Fitting a minibinder to a thioesterase strand edge

An exposed β-strand edge offers backbone hydrogen bonds, but the side chains around it pose a harder problem. On this acyl-CoA thioester hydrolase from Pseudomonadota, valines and a phenylalanine mingle with charged groups, so a binder must cover greasy surface without stranding a charge. All structures and binding outcomes here are computed, not measured.

Target: METLKAVAHPWLCDAMGHMNVRFYTAFFDDASSFFVGGLGGGVDQLADAHLGWADVRHVVEFREEIRSGGLLRVCTRVIKVGRTSLTFQHELTGPCGNLHATMEVVSVMFDLEKRQAVPLPDTIRTAAEHLLSQQVD

Starting binder: MKYLKKAIAELFRDPDGDLFFKYTFEVADPDDGDDDEPETVTYYSPDAYSADAFAQAMEEALQ

The 63-residue binder pairs its first strand with target V56 to F62 and lays its helix against target V21, R22 and T25. Every swap is in the binder.

What do Y44→E, Y49→F and Q56→D do to the starting design? Computed binding goes up, and all three carry forward. Binder loop residue 49 gives up a hydrogen bond to target H58, but its ring stays against that histidine and adds target D55. On the helix, D56 forms a salt bridge with target R22, which glutamine only grazed. E44 makes no lasting contact. The charge pair plausibly helps, though this round cannot divide the credit.

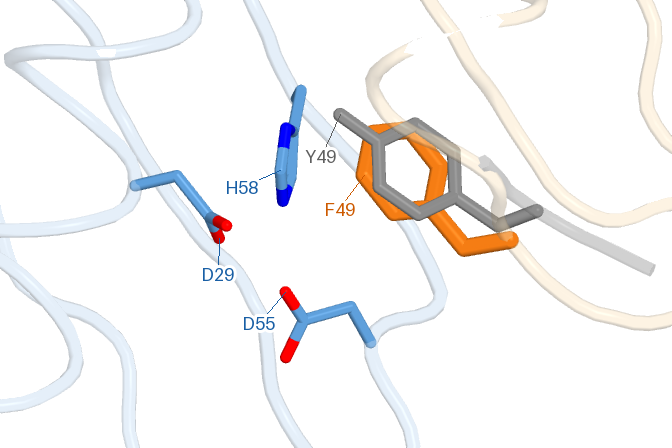
Y49→F beside target D29, D55 and H58, with the old side chain gray, the new one orange and target residues blue. These views use one predicted model apiece and draw its polar contacts as dashes; the discussion ignores those that don't recur across predictions.

How does the running best take E10→I, L11→N and F21→Y? The set is predicted to be harmful and is dropped. Isoleucine still touches target R57 but cannot keep glutamate's salt bridge. Binder N11 retains the backbone hydrogen bond to target V56, yet both it and Y21 lose side-chain contact there. The likely cost is a lost charge pair and a less covered valine.

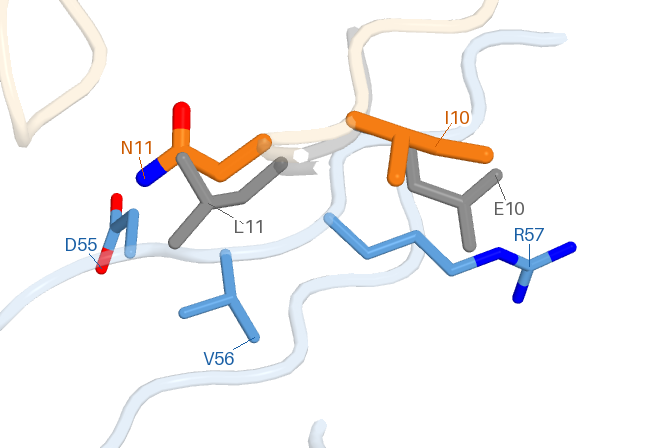
E10→I and L11→N with target D55, V56 and R57.

What about I8→V, Y43→I and A55→G? Predicted binding holds level, so none is kept. Binder V8 covers target V59 as isoleucine did, and position 43 stays off the interface. Glycine loosens the helix's contact with target R22. Binder A51 gains target T25 and D29, perhaps offsetting losses that include binder D52's salt bridge to R22.

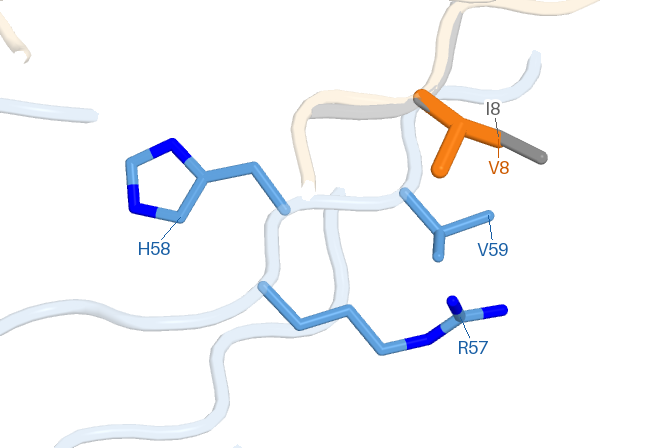
I8→V with target R57, H58 and V59.

Do Y3→R, P15→E and P30→D matter? Together they are predicted to be harmless, and the running best stands. None of the original residues holds the target, and of the replacements only R3 even brushes it, at target E65.

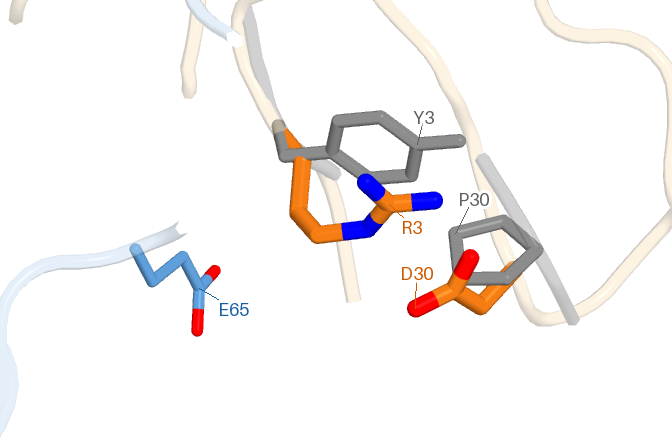
Y3→R and P30→D, with target E65 drawn.

What follows from L11→V, D56→N and M58→F? They are expected to reduce affinity and are set aside. Binder V11 keeps its hold on target V56, but neutral N56 loses the salt bridge to target R22. Methionine spanned target V21, T25 and F62, whereas phenylalanine reaches only V21, suggesting that a rigid ring fits this patch less well than a flexible chain.

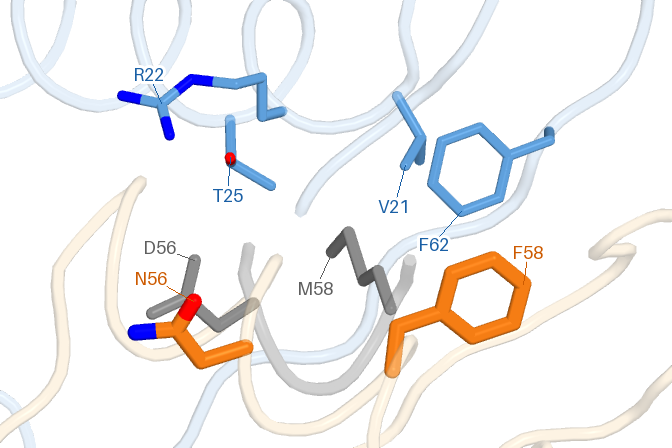
M58→F and D56→N with target V21, R22, T25 and F62.

What if Y3→R and I8→V are combined? Computed binding hardly moves, and neither is adopted. Binder V8 again lies against target V59. R3 now forms a salt bridge with target E65, while binder K6 slips off target E61. An extra charge pair at the rim need not bring a net gain.

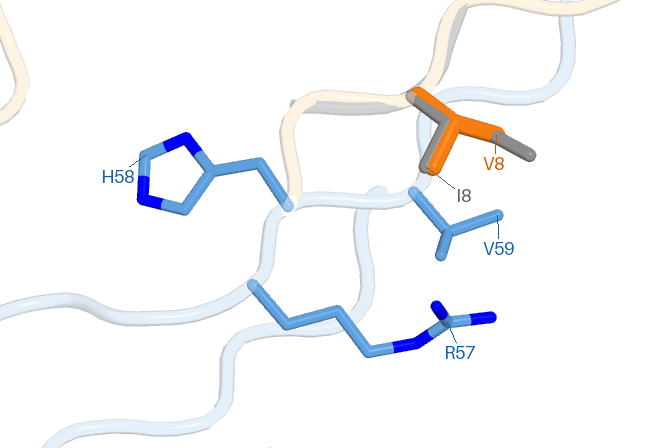
I8→V alongside target R57, H58 and V59.

How do F21→L, F49→D and M58→Q fare? Computed binding falls steeply, and they are discarded. Binder L21 leaves target V56, D49 abandons target D55 and H58, and Q58 keeps only target V21 of methionine's partners. Polar groups probably cannot replace these nonpolar contacts, and aspartate may also be repelled by target D55.

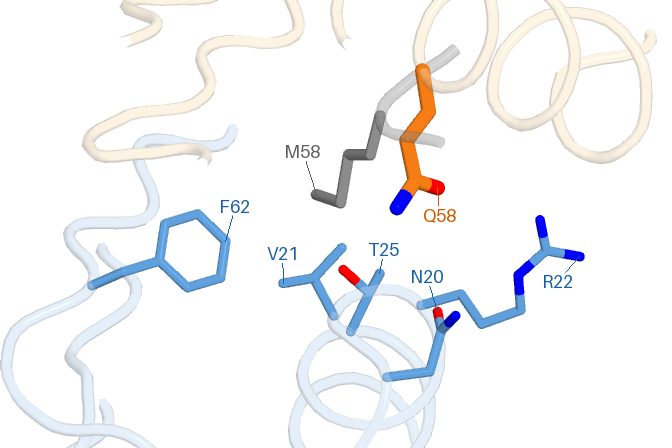
M58→Q among target N20, V21, R22, T25 and F62.

Where do I8→V, E39→K and D52→E lead? They are predicted to boost binding and join the running best. Binder V8 preserves contact with target V59, K39 stays clear of the target, and E52 merely skims target R22, where aspartate made a salt bridge. Elsewhere, binder A51 gains target D29 and binder F54 gains target H58. The helix may sit better, but the swapped residues' own contacts do not explain the gain.

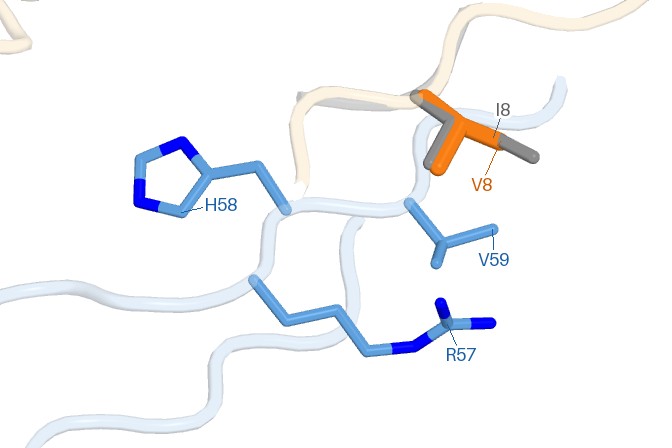
I8→V near target R57, H58 and V59.

What happens with K6→R, A9→V and A55→S? They are expected to reduce affinity sharply and are rejected. Binder R6 forms a salt bridge with target E61, which lysine only grazed, but also nears the like charge of target R57. V9 keeps its backbone bond to target H58, and S55 stays against target R22. Binder F54 shifts from target H58 to T25, and binder M58 loses T25, possibly because larger side chains at 9 or 55 crowd the fit.

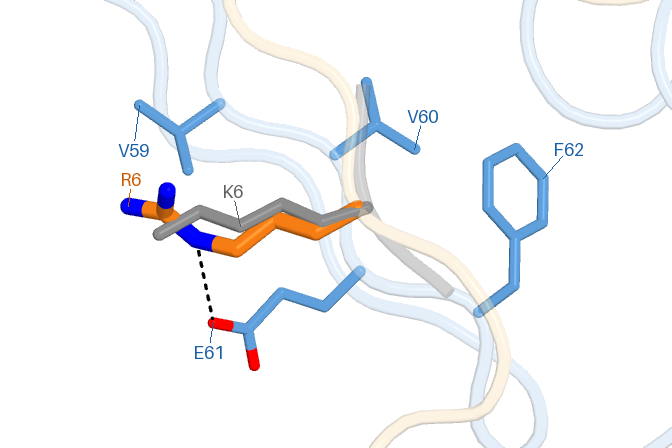
K6→R with target V59, V60, E61 and F62.

What is the effect of T40→I and A48→P? The pair is predicted to be helpful and is kept. Neither position steadily touches the target before or after, so contacts offer no explanation. Isoleucine suits strands and proline stiffens loops, so the binder's own fold may be steadier.

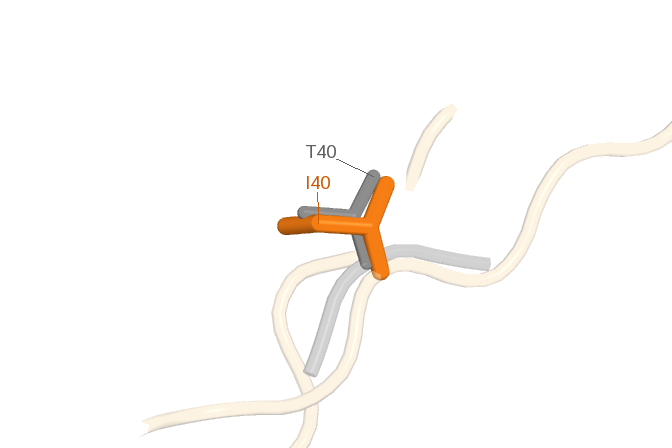
T40→I, with no target residue close enough to be drawn.

And L4→I, K5→N and A55→P? Computed binding goes down a long way, leaving the running best unchanged. Binder I4 keeps target F62 but loses target V21, while N5 preserves the backbone bond to F62. P55 holds target R22 but loses T25. Proline lacks the backbone NH a helix relies on, so it may distort this segment.

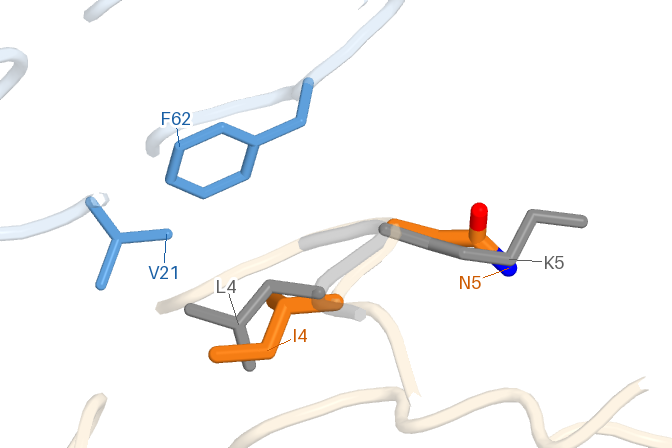
K5→N and L4→I with target V21 and F62.

What comes of K6→L, A9→L and M58→D? They are predicted to diminish binding severely and are not retained. The model finds no reliable placement for the binder, so the new contacts are unknown. Before, binder K6 touched target E61, A9 hydrogen-bonded to target H58, and M58 covered target V21, T25 and F62. Burying a charge on that patch is one plausible cause, and bulk at position 9 another.

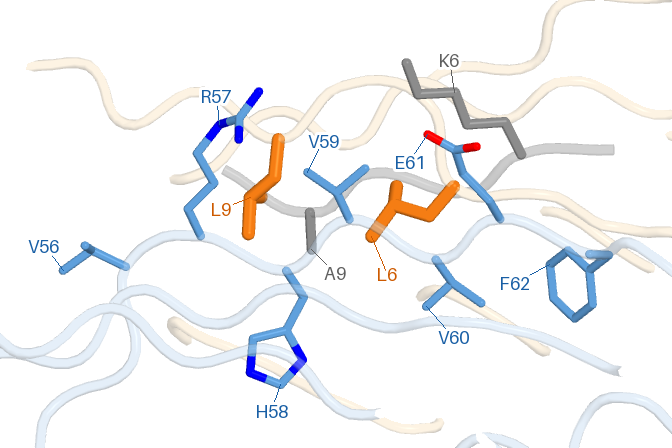
A9→L and K6→L, laid onto the earlier design's pose, with target V56 through F62.

How about V8→T, G33→P and A55→G? The predicted effect is neutral, and the running best stays. Binder T8 makes only light contact with target V59, and P33 lies off the interface. Glycine again eases away from target R22 and T25, while binder A51 gains a hydrogen bond to T25. A smaller residue at 55 seems tolerable, perhaps because its neighbour compensates.

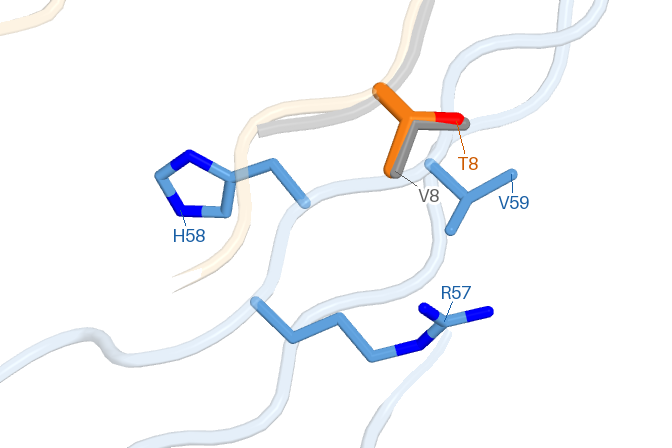
V8→T with target R57, H58 and V59.

What do M1→G, F21→V and P30→D bring? They are expected to enhance affinity, and all carry forward. Binder residue 1 loses a faint touch on target M16, and position 30 remains out of contact. The binder's new V21 leaves target V56, but binder F49 spreads onto target V56 and R57. That may be the benefit, since F49 gained nothing when tyrosine or leucine at 21 lost the same contact.

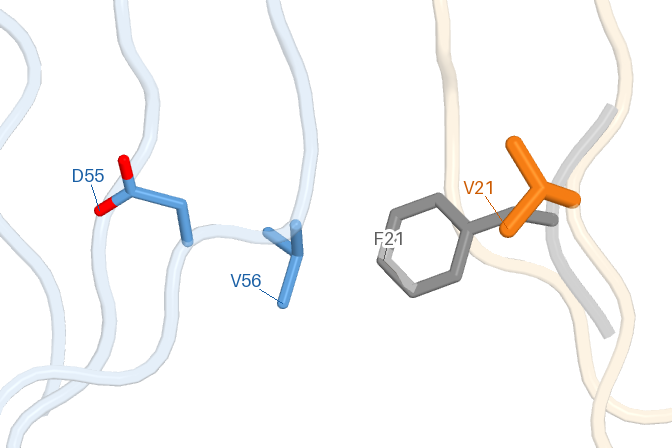
F21→V with target D55 and V56.

Do F12→K and D34→N change anything? They are predicted to be harmless but no help, and are left behind. Neither the strand position nor the loop position engages the target, with old or new side chains.

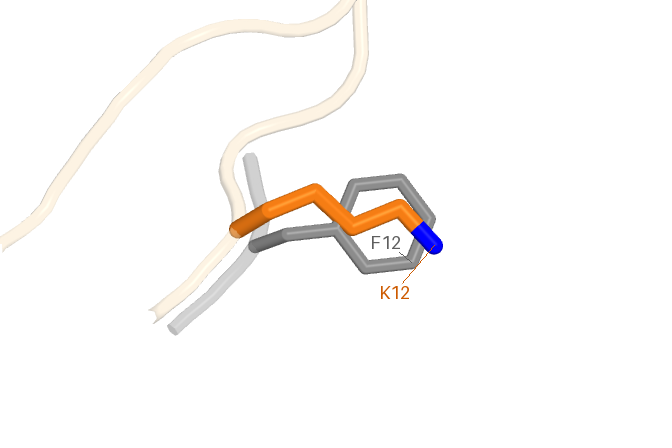
F12→K, with no target residue near enough to show.

What results from A7→L, A9→T and E52→R? The combination is predicted to be very harmful and is dropped. Binder L7 and T9 keep their backbone bonds to target V60 and H58, but binder F49 loses target D55, V56 and R57. R52 gives up glutamate's faint contact with target R22, which may repel it. Larger side chains on the strand could be displacing F49; every enlargement at 9 accompanies a large predicted loss, though none is tested alone.

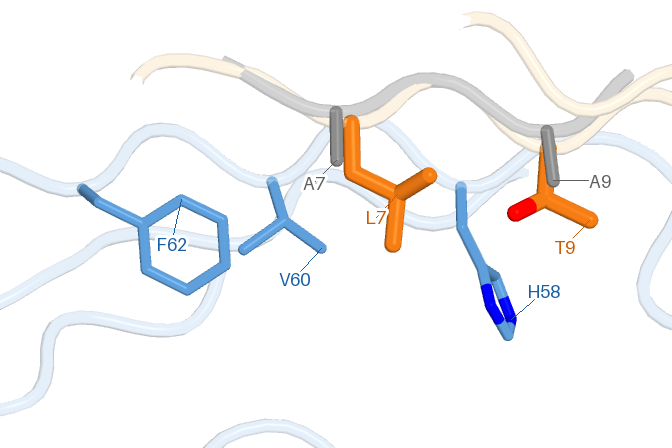
A7→L and A9→T with target H58, V60 and F62.

The overall best is the design formed by adding M1→G, F21→V and P30→D. It also carries I8→V, E39→K, T40→I, Y44→E, A48→P, Y49→F, D52→E and Q56→D. Its interface is confidently modelled, and its predicted binding far exceeds the start's.

Final binder: GKYLKKAVAELFRDPDGDLFVKYTFEVADDDDGDDDEPKIVTYESPDPFSAEAFADAMEEALQ

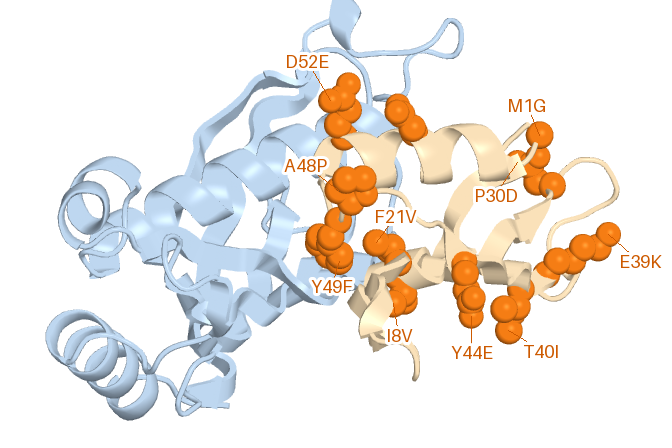
The whole final complex, target pale blue and binder pale orange, with side chains that differ from the start as orange spheres.

For this target, the predictions favor a strand whose positions 5, 7, 9 and 11 hydrogen-bond to the backbone of target F62, V60, H58 and V56, with alanine at 7 and 9. They favor nonpolar cover: binder L4 on target F62, valine or isoleucine at 8 on target V59, L11 on target V56, F49 along target D55 to H58, and F54 on target H58 and V60. Flexible binder M58 spans target V21, T25 and F62, with binder L62 also covering V21. Acids suit the target's arginines, with binder E10 facing R57 and binder D56 and E59 facing R22, while position 55 is best left as alanine or glycine.

Since swaps come in groups, the cautions are inferences. The predictions disfavor bulk at binder 7 or 9, polar groups at 49 or 58, a ring at 58, serine or proline at 55, and positive charge near target R22.